Design review of a minibinder against ribosome-binding factor A

Target, ribosome-binding factor A from an unclassified Candidatus Omnitrophota bacterium: MSLRMQKVNSELRRQLMEIIQQEVDDPNVGVLSITRVDTTNDLREAKVYFSLLDETQIARVQNILDKMNKFLRVSLGKRTHLKILPELRFIPDDTIRYSVDIYTRIEEIKKEEETRNNEHQENHQEDKQQ

Starting minibinder, 83 residues: NEVSEEQFQEFLNITKGVDPLIVVHFLGYIVENADEPPEKAKEFREKVNLDDDEFKKLLEVIEKYSVEEMELLKKALIKYLLQ

The two are predicted to dock like this:
């Protein structure tokens, strides 16, 4: 990948994240990030990868981003100096699974401890368990 | 067992301006590949399209913290994001 395209992808990722943070204030979306943008050399299409802390909401967030597609593209045009503004294609990023899986296991352990009847002992186990 | 509040605030200051969920991904990637943190940071940059400023901040994290500390900071950051 050329240095020019690396800079284009990095700029689009940053700008899309800023736009989404400013315009998507839906508490049901939760923690969302734009993790990668892969733009074609002719600048006609950009694959926009997104990640959620709560993976159960992927389909819902995908639908929100797809419905906002034209708005996001127009907003990008106001923030960038690209001669051609790519069509956006939102794709769930599968690279987050390991990080979130570890956290999910920690939360499951904590819930199990909280729901145990008549047991109130301190637990010194760290989040790396299992 | 846990990071101190002071250590966590220092970490937040170092990573200021980097999207927090990207920081979570970074910490997870480094911890899973802990034998060569600087090389794995470069690989992560290629996956995420980090700019120079973001990358410098993440390099500072691997210079300042051990793998064990980074794992604890990741847990603390996730808790911070969920409140």
């Amino acid at each position: 990948m050329s240095l020019r395209m690396q800079k284009v992808n990095s700029e689009l990722r940053r700008q899309l994240m800023e736009i989404i943070q400013q315009e998507v204030d839906d508490p049901n979306v939760g923690v969302l990030s734009i993790t990668r943008v892969d733009t074609t050399n002719d600048l006609r299409e950009a694959k926009v990868y997104f990640s959620l802390l709560d993976e159960t909401q992927i389909a819902r967030v995908q639908n929100i981003l797809d419905k906002m597609n034209k708005f996001l593209r127009v907003s990008l045009g106001k923030r960038t100096h690209l001669k051609i503004l790519p069509e956006l294609r939102f794709i769930p990023d599968d690279t987050i699974r390991y990080s979130v899986d570890i956290y999910t296991r920690i939360e499951e352990i904590k819930k199990e401890e909280e729901t145990r009847n008549n047991e109130h002992q301190e637990n010194h186990q760290e989040d790396k368990q299992q | 067992n846990e990071v101190s509040e002071e250590q966590f605030q220092e970490f937040l200051n170092i990573t200021k301006g980097v999207d927090p969920l990207i920081v979570v991904h970074f910490l997870g990637y480094i911890v899973e590949n802990a034998d060569e943190p600087p090389e794995k940071a470069k690989e992560f940059r290629e996956k995420v399209n980090l700019d120079d400023d973001e990358f410098k901040k993440l390099l500072e994290v691997i210079e300042k913290y051990s793998v064990e500390e980074m794992e604890l900071l990741k847990k603390a950051l996730i808790k911070y994001l969920l409140q």

The site on the target included a polar helix face (N9, S10, R13, R14), strands carrying S33 to V37 and S51, and a largely helical stretch rich in hydrophobic side chains (I96, V100, I102, I106, I109). All structures and effects on binding described here were predicted by a model, not measured in a laboratory. Each mutant was compared with the parent sequence, the best design up to that point. Initially this was the starting binder, which could not be placed reliably on the target.

The first mutant, D19L, ranked lower. It exchanged a charged loop residue for a hydrophobic one, but neither version had a dependable pose, so contacts could not explain the result.

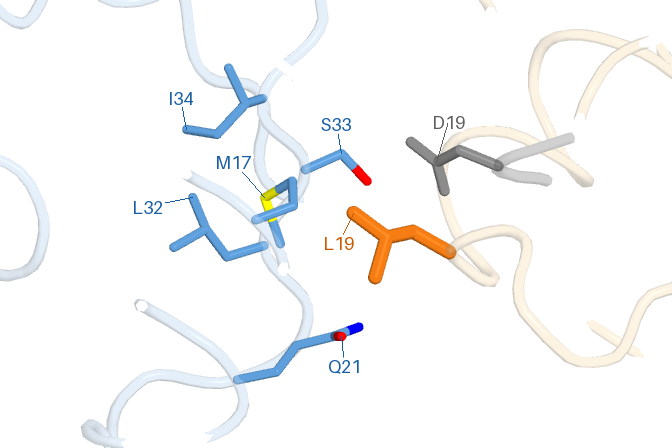
D19L is shown near target M17, Q21 and S33, with the old side chain gray, the new one orange and target residues blue. These views use one predicted model apiece and draw its polar contacts as dashes; the discussion ignores those that don't recur across predictions.

H25Y with K75R ranked far higher and became the parent sequence. The binder now had a defined pose. In helix 2, Y25 hydrogen-bonded to target S51 and lay against both it and target I96. In helix 5, R75 touched target I109, though close to the like charge of target R105. Tyrosine's ring and hydroxyl plausibly suited a partly hydrophobic, partly polar surface, but this mutant did not separate the two edits.

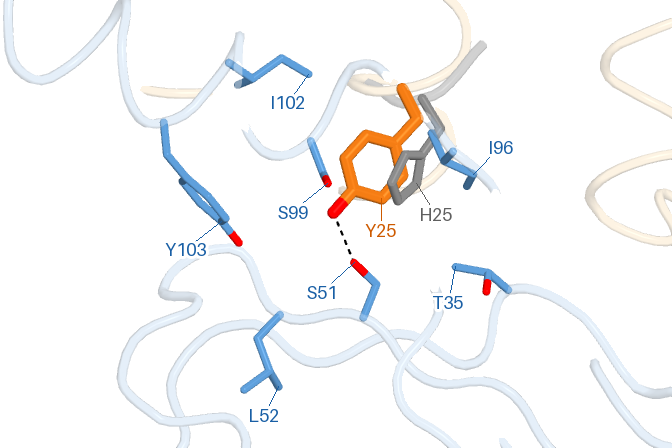
H25Y is shown among target S51, I96, I102 and Y103.

For L21F with L82K, the predicted effect was strongly negative. L21 in helix 2 had nestled among target V31, S33 and S51 to L53, while L82 in helix 5 had met target L53. No reliable pose remained. The ring may have crowded the first patch, or lysine's charge may have suited the second poorly.

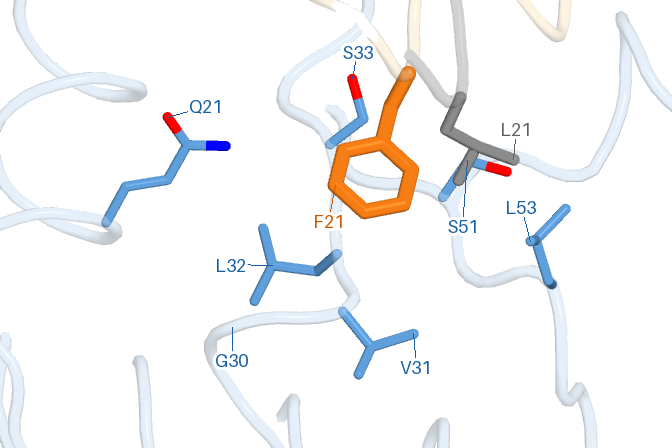
L21F is shown beside target V31, S33, S51 and L53.

Y25N ranked far lower. Asparagine still touched target I96 but lost tyrosine's hydrogen bond and packing with target S51. The binder shifted, and its V24 left target I102. A short polar side chain apparently could not span the surface that tyrosine covered.

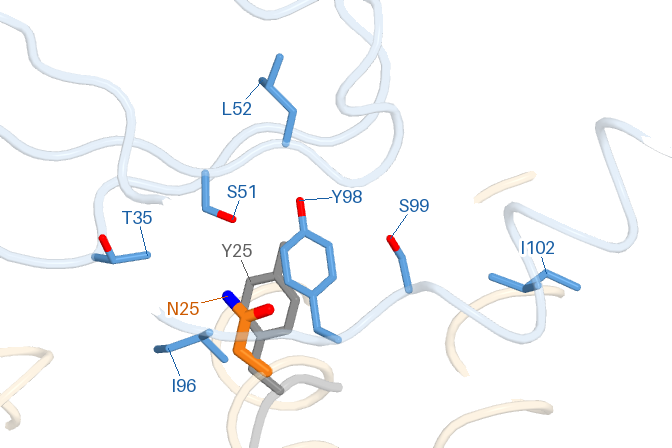
Y25N is shown with target S51, I96 and I102.

V48E had a large negative predicted effect. In helix 3, valine had rested against target T35 and I96, with a backbone hydrogen bond to target R13. The mutant had no trustworthy placement, perhaps because burying a carboxylate beside isoleucine is costly.

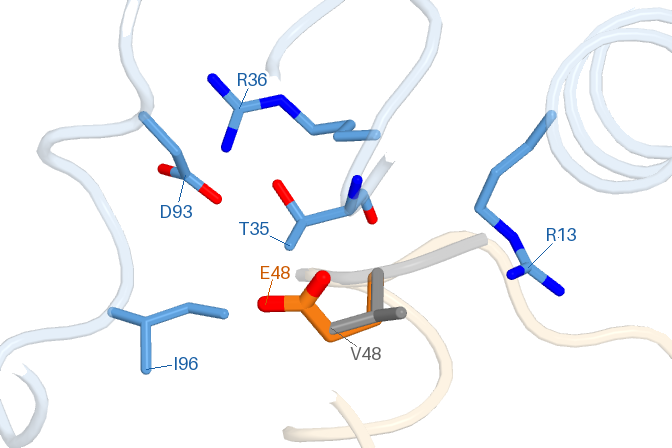
V48E is laid onto the earlier pose, near target R13, T35 and I96.

Combining L21W and I78V gave a far lower ranking, and the pose became uncertain. Tryptophan may have been too bulky for leucine's place by target S33 and L53, as suspected for phenylalanine. However, shortening I78 in helix 5 could also have removed its contact with target I102.

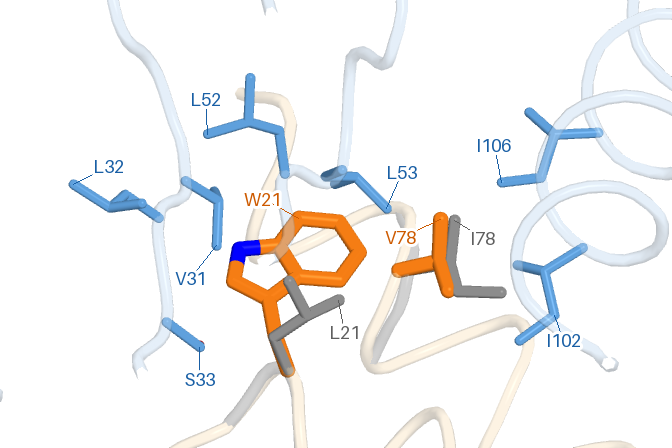
L21W and I78V are laid onto the earlier pose, near target S33, L53 and I102.

N49I ranked far below the parent sequence. This loop asparagine had formed backbone-mediated hydrogen bonds with target S10, R13 and V37. Isoleucine packed in the same area and made a backbone-to-backbone bond with target T35, but the original bonds vanished. Binder D19 also lost target M17 and Q21, and binder V48 lost its bond to target R13. Hydrophobic packing seemed a poor substitute for the network around the amide.

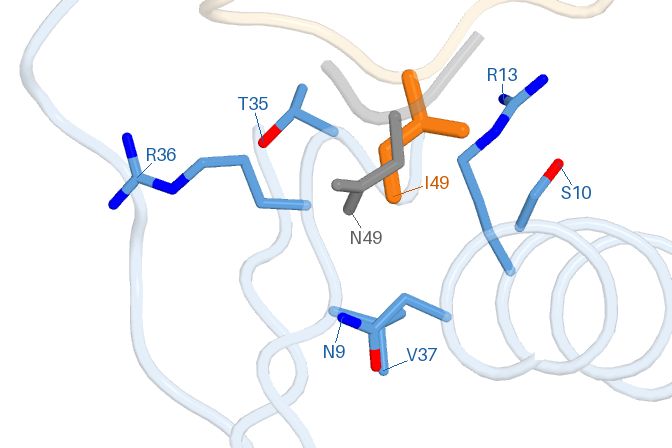
N49I is shown among target N9, S10, R13 and T35 to V37.

The predicted effect of L50W with E54Q was strongly negative. Loop residue L50 had only grazed target S10 and R13, whereas E54 in helix 4 had formed a salt bridge with that arginine. Added bulk, lost charge or both could explain why the mutant found no settled position.

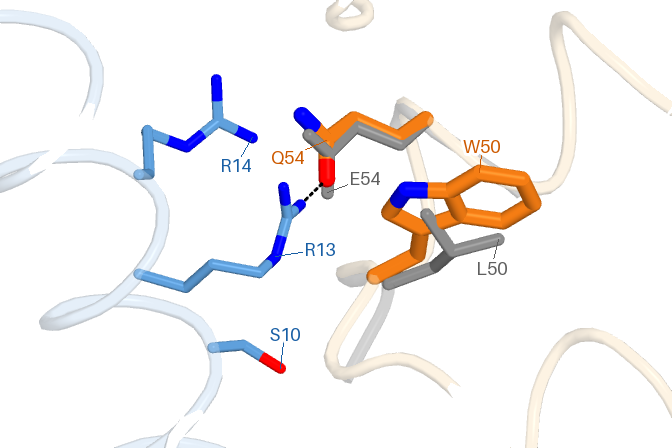
L50W and E54Q are shown beside target S10, R13 and R14.

E54W ranked far lower and likewise left the pose unresolved. Both replacements at this position removed the negative charge facing target R13, suggesting that the salt bridge mattered.

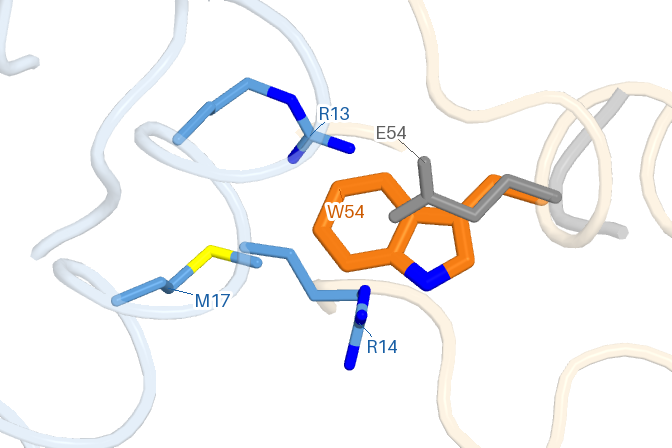
E54W is laid onto the earlier pose, near target R13, R14 and M17.

Y25A with K47R ranked lower. Alanine kept target I96 but lost target S51. In helix 3, R47 made a backbone hydrogen bond to target R36, which lysine had only brushed. The binder moved, separating its D19 from target M17 and Q21 and its V24 from target I102. Losing the ring was a plausible cause, given Y25N, though the share of K47R was unknown.

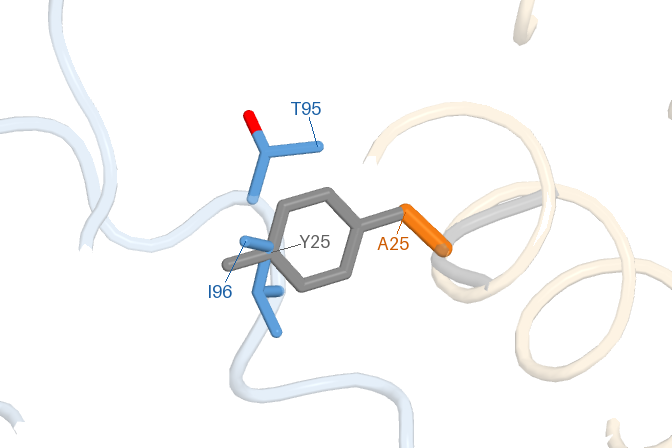
Y25A is shown near target T95 and I96, with the old binder laid onto the new pose.

G28A had a large positive predicted effect and was carried into the parent sequence. Glycine in helix 2 had made no steady target contact, whereas alanine reached target V100. Binder Y29 and E32 also gained contact with that valine, and Y25 gained a hydrogen bond to target Y103, although binder V48 lost target T35. The methyl group probably filled a small gap, and may also have steadied the helix, since alanine favors helices more than glycine does.

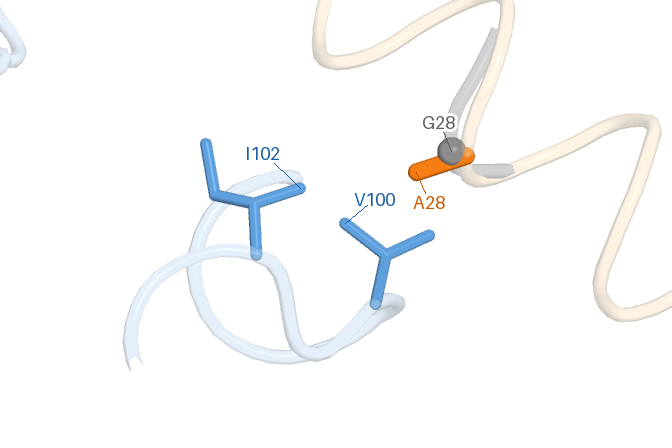
G28A is shown beside target V100 and I102.

R75Q with L82W ranked about level and was not kept. Glutamine removed the like-charge pairing with target R105 and made a backbone hydrogen bond to it. Tryptophan retained leucine's contacts with target L53, I109 and K110, reached target D54 and I106, and hydrogen-bonded to target E113. Elsewhere, binder K79 gained a salt bridge to target E112, but binder E71 lost its bridge to target R105 and Y25 its bond to target Y103. Gains and losses may have cancelled.

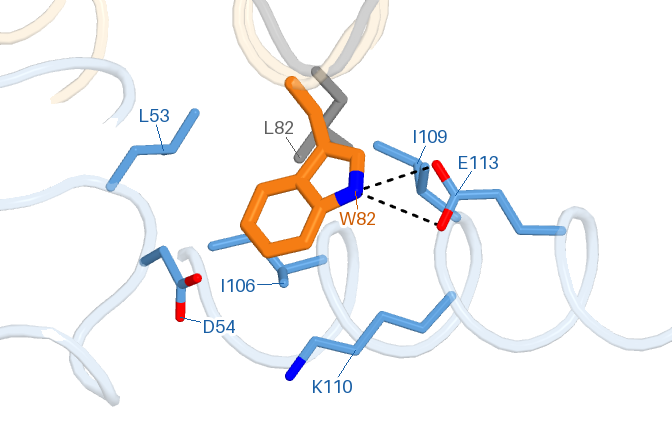
L82W is shown among target L53, I106, I109, K110 and E113.

Together, E32I and V48Y ranked far lower. In helix 2, E32 had touched target V100 and hydrogen-bonded to the backbone of target D101, which isoleucine scarcely reached. Y48 traded target I96 for packing against target T35 and a hydrogen bond to target T95. Binder D19 lost target M17 and Q21, and binder L21 lost target L52.

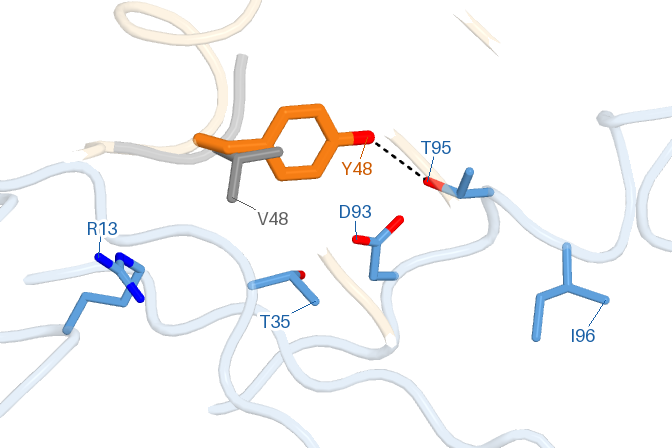
V48Y is shown near target R13, T35, T95 and I96.

For V48Y alone, the predicted effect was strongly negative. Tyrosine made the same trade, the pose shifted, and binder D19 again lost those partners, while binder I22 gained target R13 and T35. This edit was therefore enough for a large drop without E32I, probably because the ring could not fit valine's space without displacing the binder.

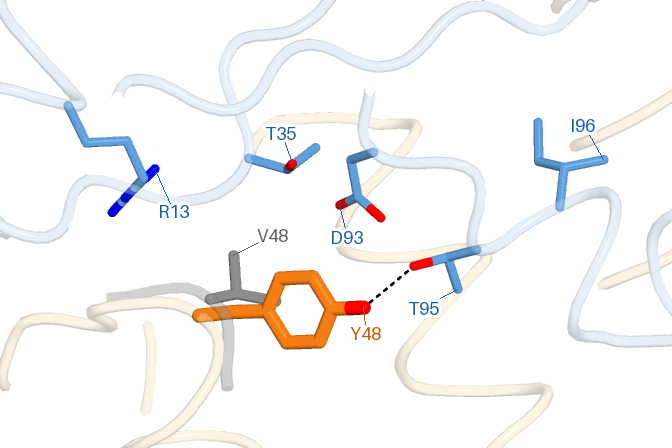
V48Y is shown with target T35, D93, T95 and I96.

K47A with R75K ranked far below the parent sequence. Position 47 kept its backbone hydrogen bond to target R36, and position 75 stayed against the like-charged target R105, so the local contacts did not explain the drop. Farther away, binder Y25 lost target V100 and Y103, binder Y29 lost target I96, and binder E32 approached the like charge of target D101. Neither edit could be singled out.

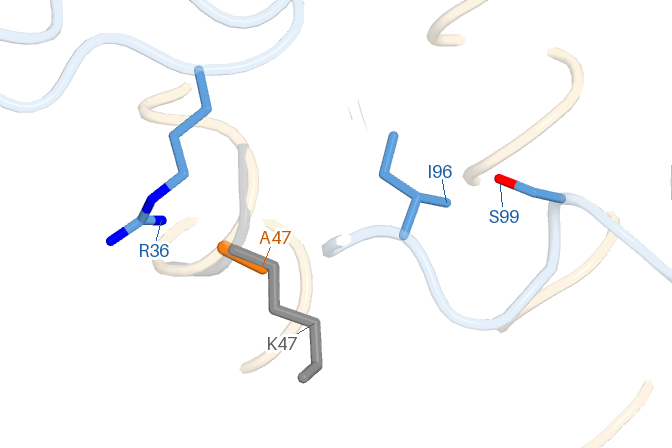
K47A is shown near target R36, I96 and S99.

Pairing Y29F with V48S had a large negative predicted effect. Y29 in helix 2 had covered target I96, S99 and V100, but phenylalanine only skimmed the latter two. Serine lost valine's backbone bond to target R13 and hardly touched target I96. Binder D19 and E71 also lost contacts. Either the missing tyrosine hydroxyl or the smaller, polar residue at 48 may have loosened the fit.

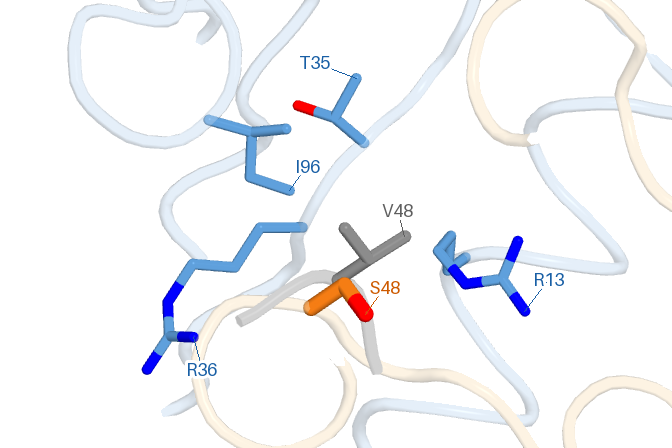
V48S is shown beside target R13, T35, R36 and I96.

F44S with K79Y ranked far lower, with no credible pose. F44 in helix 3 had leaned on target I96, and K79 in helix 5 on target I109. Serine may have stripped away useful hydrophobic cover, or tyrosine may have fitted poorly in lysine's place.

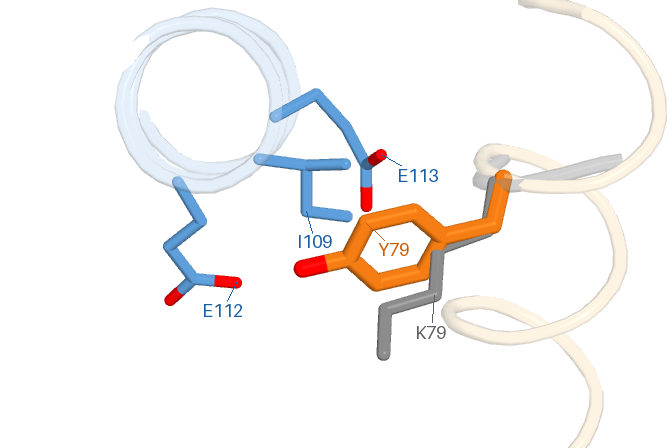
K79Y is laid onto the earlier pose, near target I109, E112 and E113.

The best design carried H25Y, G28A and K75R, ranked far higher than the start and had a confidently predicted interface. Its sequence was: NEVSEEQFQEFLNITKGVDPLIVVYFLAYIVENADEPPEKAKEFREKVNLDDDEFKKLLEVIEKYSVEEMELLKRALIKYLLQ

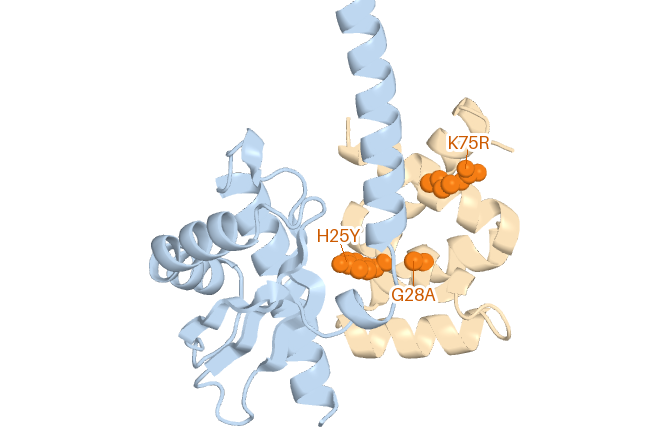
The final complex is shown with the target pale blue, the binder pale orange and the side chains that differ from the start as orange spheres.

Overall, the predictions favored a binder fitted closely around target I96 and V100. That meant tyrosine at binder position 25, reaching target S51 and Y103, alanine rather than glycine at 28, and a compact hydrophobic valine at 48. On the polar side, they favored asparagine at 49 for its hydrogen bonds and glutamate at 54 opposite target R13. Binder D19 held target M17 and Q21, contacts that several lower-ranked mutants lost. Binder L21, Y29, F44 and I78 supplied further packing, though they were edited only in pairs, as were K47 and R75.

The predictions disfavored small residues at 25, glutamate or tyrosine at 48, and hydrophobic replacements at 19, 49 and 54. Less certainly, they also disfavored aromatic bulk at 21 and serine at 48. Positions 75 and 82 accepted glutamine and tryptophan together, but the added contacts there brought no predicted gain.